Interviewer: The target is an RNA polymerase sigma-70 region 4 domain-containing protein from sordariomyceta, possibly just one domain of it: MAPNTDIATRALVVALKAPCSGKTSPEVAEISGLSIRQVDRIYARAIENGFDPNARPLILKDEHLRDRPRSGRPAKATE

The starting binder is a nanobody, numbered sequentially along its chain: QVQLQESGGGLVQAGGSLRLSCTTSGFTSSIPFMSWFRQAPGEEREFVGAIAWDGGPEYYADSVKGRFTISRDNAKNTFYLQMNSLKTEDTAVYYCAAFILNEDSGDFIFYWGQGTQVTVSS

Structure prediction before any mutation:
């Protein structure tokens, strides 16, 4: 069973991608053990959900990291 | 005010060991992850490692794997970086950083500490 990406790992991805850390997606993928696509999806989702990567202080909410329930493919493939 | 405070830095000979501490003050133990970074003069900050909440996965930069270990003491809101087999290239200011729960807003805010100098002499 492939593990679902947990909230702490998602928080790490967002923190490393933010300009204050300045890591590239391949670097973050190597560090986190995730694929580059997973890294990019997590960061893009955070932005879509309201994360401001340039805020000072940097603020992360639980809602920035959660996958949204969607009706398109309601049976999650990987959860 | 929320603060992250590093301690334990100093001068150490190559091959030696040092343990850094990072203590959070004034807040809950709900920290999704905590991380260590370092910065040598004139360089960009470099990721060292991170530890996820409550015994989750640990992450390390390739340059420190097998030599550095991150641990935490949730009862004391303190995180540690155990550095073994130190090399001169490990010389840097070491920073801890973490998302820390802001009880007033319910948000996690990412904070950086002030840094502690580690100098490794040959």
């Amino acid at each position: 069973m492939a593990p679902n990406t947990d909230i702490a790992t998602r928080a790490l991805v967002v923190a490393l991608k933010a300009p204050c850390s300045g890591k590239t997606s391949p670097e973050v993928a190597e560090i986190s053990g995730l694929s580059i696509r997973q890294v990019d999806r997590i960061y893009a989702r955070a932005i879509e959900n309201g994360f401001d990567p340039n805020a000072r202080p940097l603020i992360l909410k639980d809602e920035h990291l959660r996958d949204r329930p969607r009706s398109g493919r309601p049976a999650k493939a990987t959860e | 005010q929320v603060q992250l405070q590093e301690s334990g830095g100093g001068l150490v000979q190559a091959g030696g060991s040092l343990r850094l501490s990072c203590t959070t003050s004034g807040f809950t133990s709900s920290i999704p992850f905590m991380s260590w970074f370092r910065q040598a003069p004139g360089e960009e900050r470099e990721f060292v490692g991170a530890i996820a909440w409550d015994g989750g996965p640990e992450y390390y930069a390739d340059s420190v794997k097998g030599r550095f270990t991150i641990s935490r003491d949730n009862a004391k809101n303190t995180f540690y970086l155990q550095m073994n087999s130190l090399k001169t290239e490990d010389t840097a200011v070491y920073y801890c950083a973490a998302f820390i729960l802001n009880e007033d807003s319910g948000d996690f805010i990412f904070y950086w500490g002030q840094g502690t100098q580690v100098t490794v002499s040959s």

What is the site like?

Designer: The target's helices offer nonpolar side chains, including A11, L12, A15, L16 and I31, and a loop adds P57, L58, I59 and L60. Its charged residues include D6, K23, E30, K61 and D62. Every structure and change in binding described here is a prediction, and none is a measurement.

Interviewer: Each step mutates the baseline, the best design so far. What happens with F99->L and F108->V, in the binder's CDR3 loop?

Designer: The modelled interface deteriorates. Both mutations replace aromatic rings with smaller aliphatic groups, but neither the start nor this variant can be placed reliably on the target, so contacts offer no explanation.

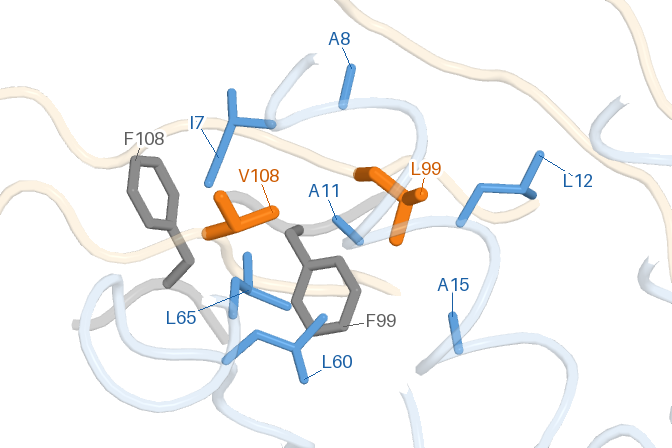
F99->L and F108->V with target A11, L12, A15 and L60, showing old side chains in gray, new ones in orange and target residues in blue. Here and below, any dashes link polar atoms that lie close in one sampled model; the description keeps to bonds found in a majority of the models.

Interviewer: What about F33->L in CDR1 with Y59->R in CDR2?

Designer: Here too the modelled interface deteriorates. The binder gives up two rings and gains a positive charge, while its position remains uncertain.

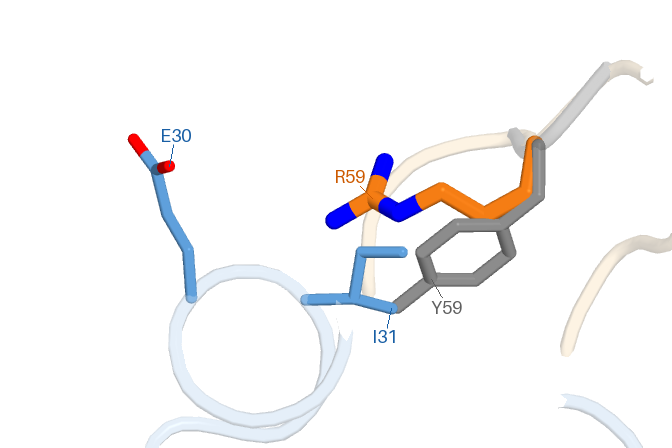
Y59->R with target E30 and I31, the old binder overlaid on the new pose.

Interviewer: And P32->E in CDR1 with F110->I in CDR3?

Designer: That pair makes the modelled interface deteriorate. An acid replaces rigid proline and a branched chain replaces a ring, but there is no dependable pose to show which matters.

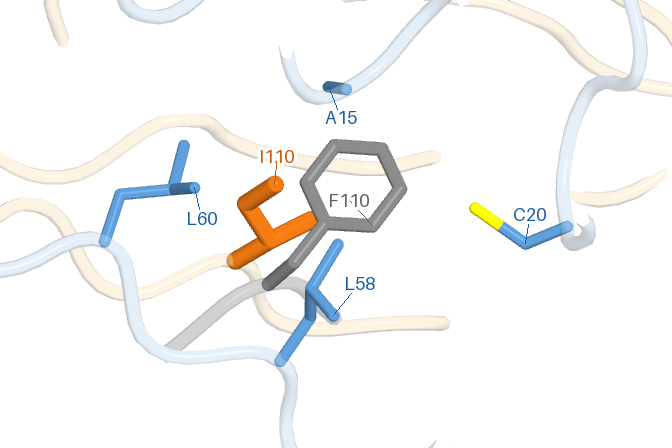
F110->I with target A15, C20, L58 and L60.

Interviewer: What does F33->N do alone?

Designer: The modelled interface deteriorates. Asparagine is smaller and polar, so the position may prefer hydrophobic bulk, though no trustworthy contacts support that inference.

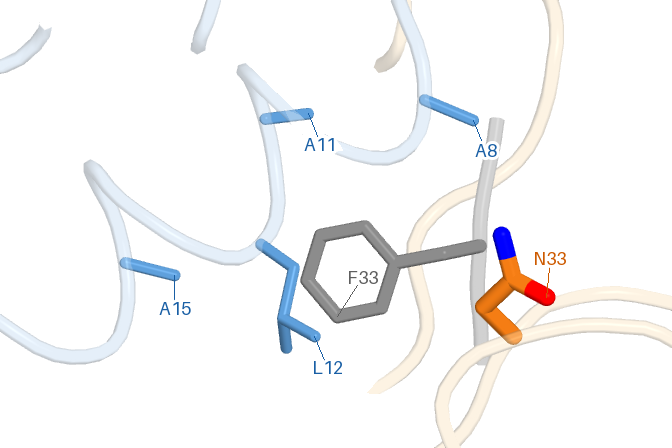
F33->N with target A8, A11, L12 and A15.

Interviewer: How about F33->V with I109->F in CDR3?

Designer: Against the start, the modelled interface deteriorates again. Both positions stay hydrophobic, one shrinking and one growing, and the binder still lacks a convincing placement.

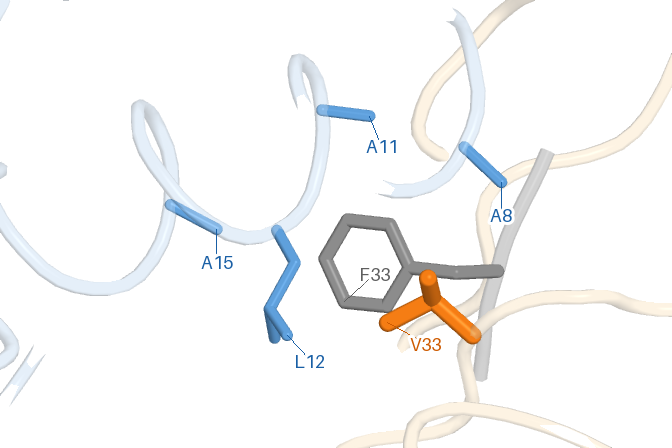
F33->V with target A8, A11, L12 and A15.

Interviewer: What comes of Y59->F with F99->L?

Designer: A deterioration in the modelled interface. The binder loses a hydroxyl at 59 and a ring at 99. With the docking unresolved, the cause is unclear, and the start remains the baseline.

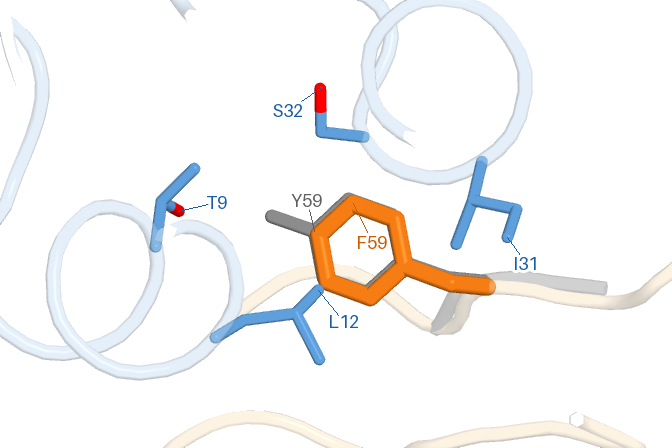
Y59->F with target T9, L12, I31 and S32.

Interviewer: And P32->L with F110->Y?

Designer: The modelled interface improves greatly, and both mutations enter the baseline. The binder now has a credible pose. Its L32 rests against target A11, while its Y110 lies against target A15, C20 and L58 and makes a backbone-to-backbone hydrogen bond with L58.

Leucine plausibly supplies nonpolar surface for the helix and relaxes proline's constraint on CDR1. Tyrosine keeps a ring suited to the hydrophobic patch, but that hydrogen bond does not involve its new hydroxyl. Since the mutations arrive together, neither can take sole credit.

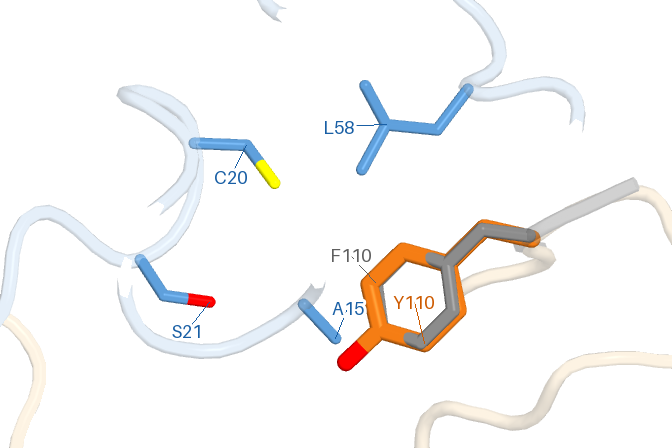
F110->Y with target A15, C20, S21 and L58.

Interviewer: From that baseline, what does F33->Y do?

Designer: The modelled interface deteriorates sharply. Binder F33 sits against target A11 and L12, and with tyrosine the pose becomes unreliable. The only addition is a hydroxyl, which may crowd this nonpolar surface or be buried without a hydrogen-bond partner.

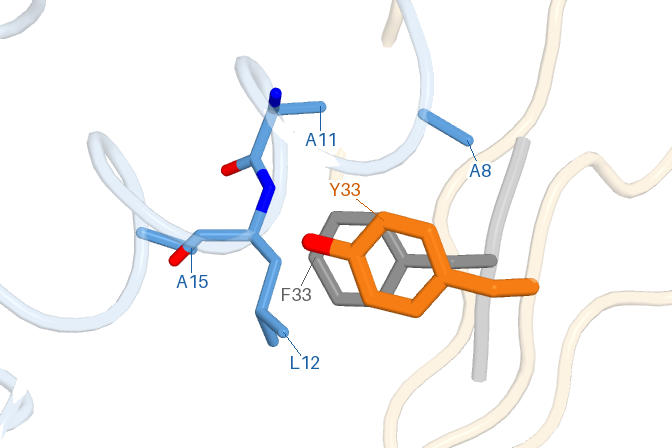
F33->Y with target A8, A11, L12 and A15.

Interviewer: What if F33->Y comes with E103->R in CDR3?

Designer: Again the modelled interface deteriorates greatly. Binder E103 has no consistent contact with the target, and reversing its charge does not restore a clear pose. Disturbing the fit of F33 against target A11 and L12 could be explanation enough.

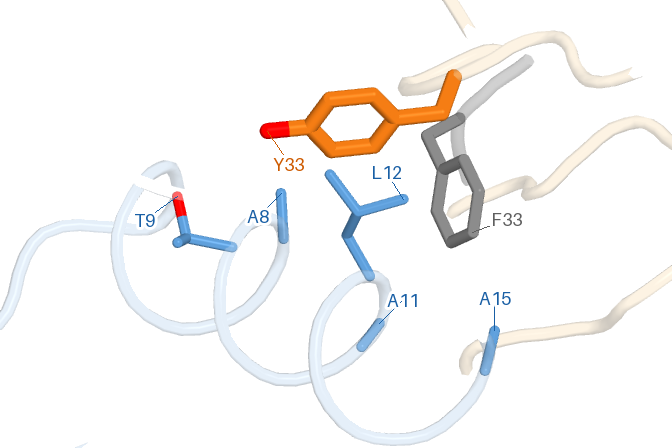
F33->Y with target A8, T9, A11, L12 and A15.

Interviewer: And F33->R with F99->I?

Designer: This step brings a large deterioration in the modelled interface. In the baseline, binder F33 meets target A11 and L12, and binder F99 meets target L58 and L60. The variant has no dependable placement. Arginine's charge probably suits that helix poorly, though isoleucine's branched shape may also contribute.

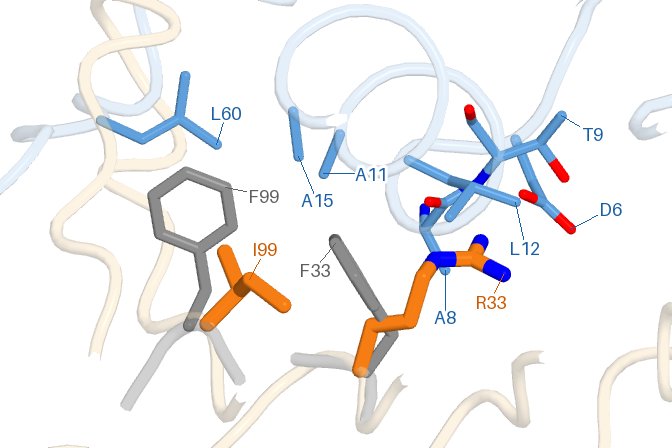
F33->R and F99->I with target A11, L12, A15 and L60, the variant overlaid on the earlier design's pose.

Interviewer: How does D107->W in CDR3 fare?

Designer: The modelled interface deteriorates. Binder D107 touches target I59 and K61 and forms a salt bridge with the lysine. Tryptophan touches both but cannot pair with the charge, which suggests that the salt bridge is worth more here than extra bulk.

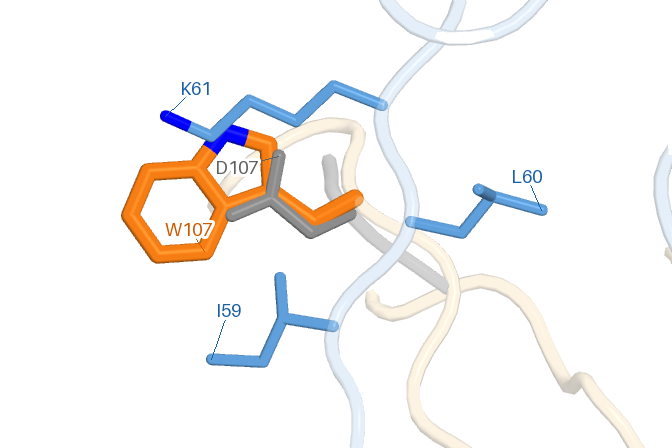
D107->W with target I59, L60 and K61.

Interviewer: What about F108->W, next door?

Designer: The modelled interface improves, and W108 joins the baseline. Binder F108 already has a main-chain hydrogen bond to the backbone of target L60. Tryptophan keeps it, settles against L60 and adds a hydrogen bond to target D62. Its larger ring carries an NH donor, which seems well matched to a spot offering both a leucine and an acid.

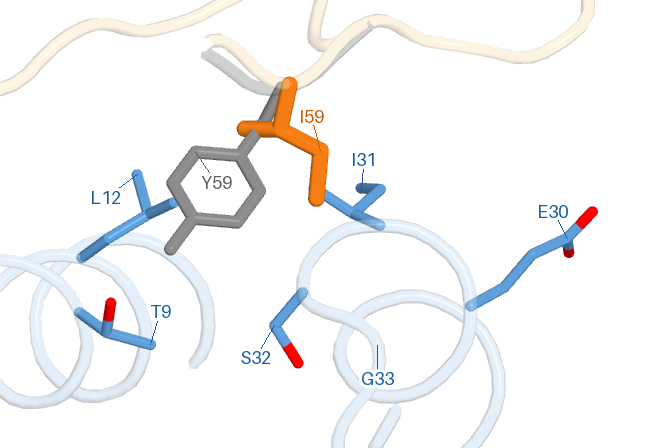
F108->W with target L60 and D62.

Interviewer: What follows from P57->R in CDR2 with F99->L?

Designer: An improvement in the modelled interface, so both are carried forward. Binder P57 only grazes target T9, whereas R57 forms a salt bridge with target D6. At binder position 99, leucine keeps the contact with target L60 but gives up L58. Binder D107 also loses its close packing against target K61.

The new charge pair may outweigh those losses, but no variant isolates it. F99->L also appears in two earlier pairs that fare worse, so its own effect is unknown.

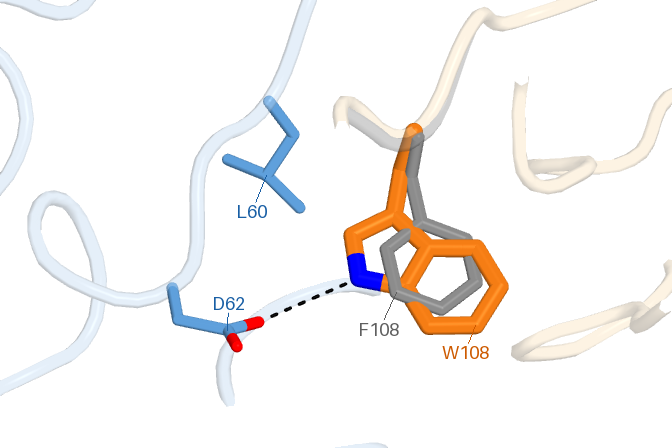
F99->L with target A11, A15, L58 and L60.

Interviewer: And F33->Y with Y59->N?

Designer: The modelled interface deteriorates severely, and the binder shifts on the target. Its Y33 meets target L12 and L16 instead of A11 and L12. Binder Y59 hydrogen-bonds to target T9 and covers T9, L12, I31 and S32, while N59 trades all that for a hydrogen bond to target K23.

Binder L32, L99 and D107 gain contacts with target L12, A15 and K61, respectively. However, framework residues F37 and F47 leave target L16, and binder R45 loses a backbone hydrogen bond to target K23. The gains apparently cannot make up for the losses.

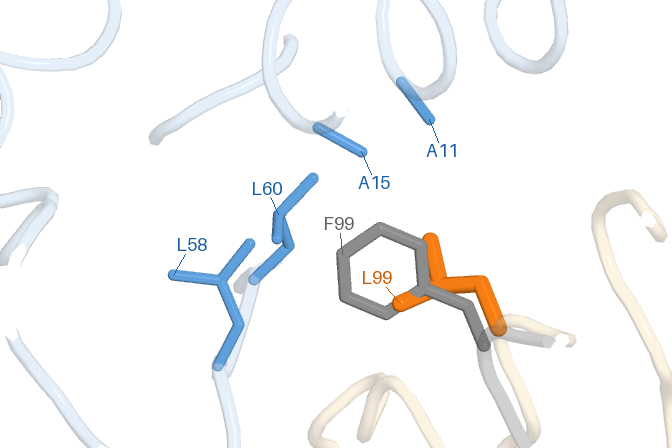
F33->Y with target L12, L16, K23 and I31, the old binder overlaid on the new pose.

Interviewer: What does Y59->E do?

Designer: The modelled interface deteriorates by a wide margin. Of tyrosine's contacts, glutamate keeps only target I31. Binder A50 also comes away from target L12, and binder R57 exchanges its salt bridge with target D6 for a hydrogen bond to the backbone of target S32. A flexible acid seems a poor substitute for a ring that covers nonpolar surface while offering a hydroxyl.

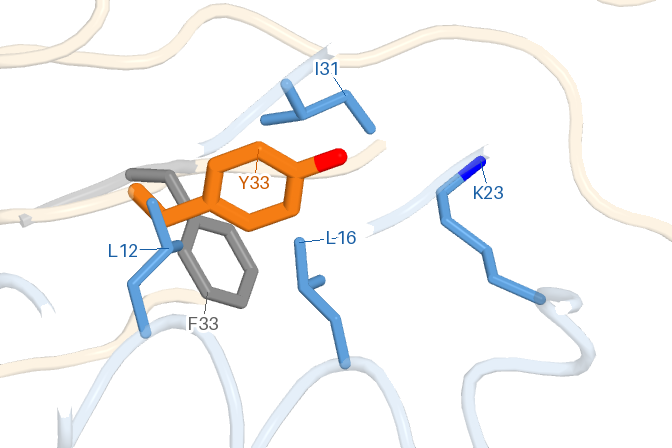
Y59->E with target T9, L12, E30, I31 and S32.

Interviewer: Which design is best overall?

Designer: The one carrying P32->L, P57->R, F99->L, F108->W and F110->Y: QVQLQESGGGLVQAGGSLRLSCTTSGFTSSILFMSWFRQAPGEEREFVGAIAWDGGREYYADSVKGRFTISRDNAKNTFYLQMNSLKTEDTAVYYCAALILNEDSGDWIYYWGQGTQVTVSS

Its modelled interface improves greatly on the start, although confidence in that interface is only moderate.

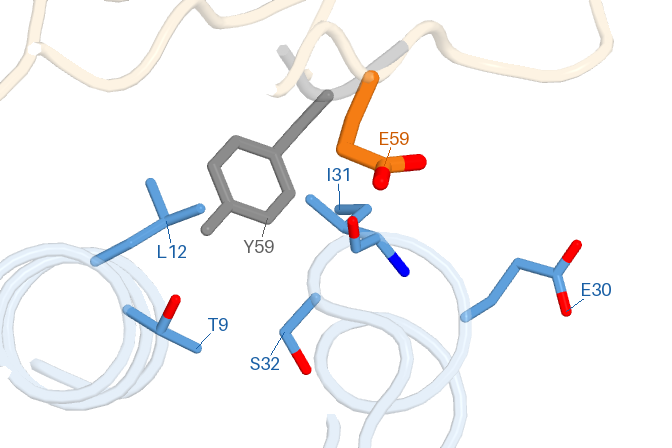

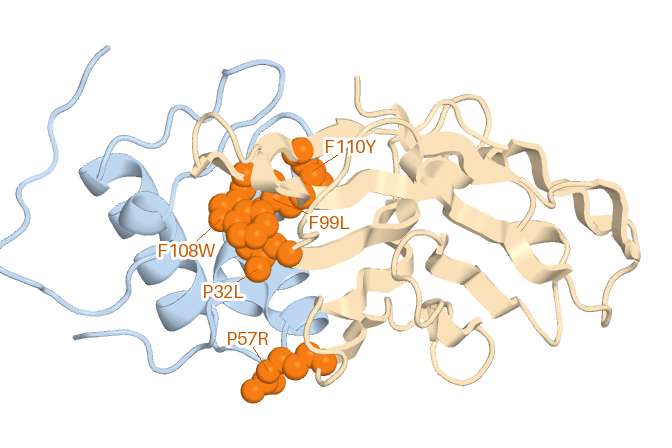

The whole final complex, with the target pale blue, the binder pale orange and side chains that differ from the start as orange spheres.

Interviewer: So what does this target want from a binder?

Designer: The predictions favor hydrophobic cover for its helices. Binder L32 and F33 lie over the patch around target A11, with framework F37 and F47 on target L16. At binder position 59 they favor tyrosine, which combines broad packing with a hydrogen bond to target T9.

Along the target's loop, they favor backbone pairing supported by large aromatic side chains: binder W108 with target L60, and binder Y110 with target L58. Binder L99 and I109 add nonpolar contacts there. Charges appear useful where they have a partner, as with binder R57 and target D6, or binder D107 and target K61.

They argue against replacing binder F33, even with tyrosine, against an acid at 59, and against trading the charge at 107 for bulk. Binder D54 and D62 also sit near like charges, target D6 and E30 respectively, but whether relieving that would help predicted binding is untested.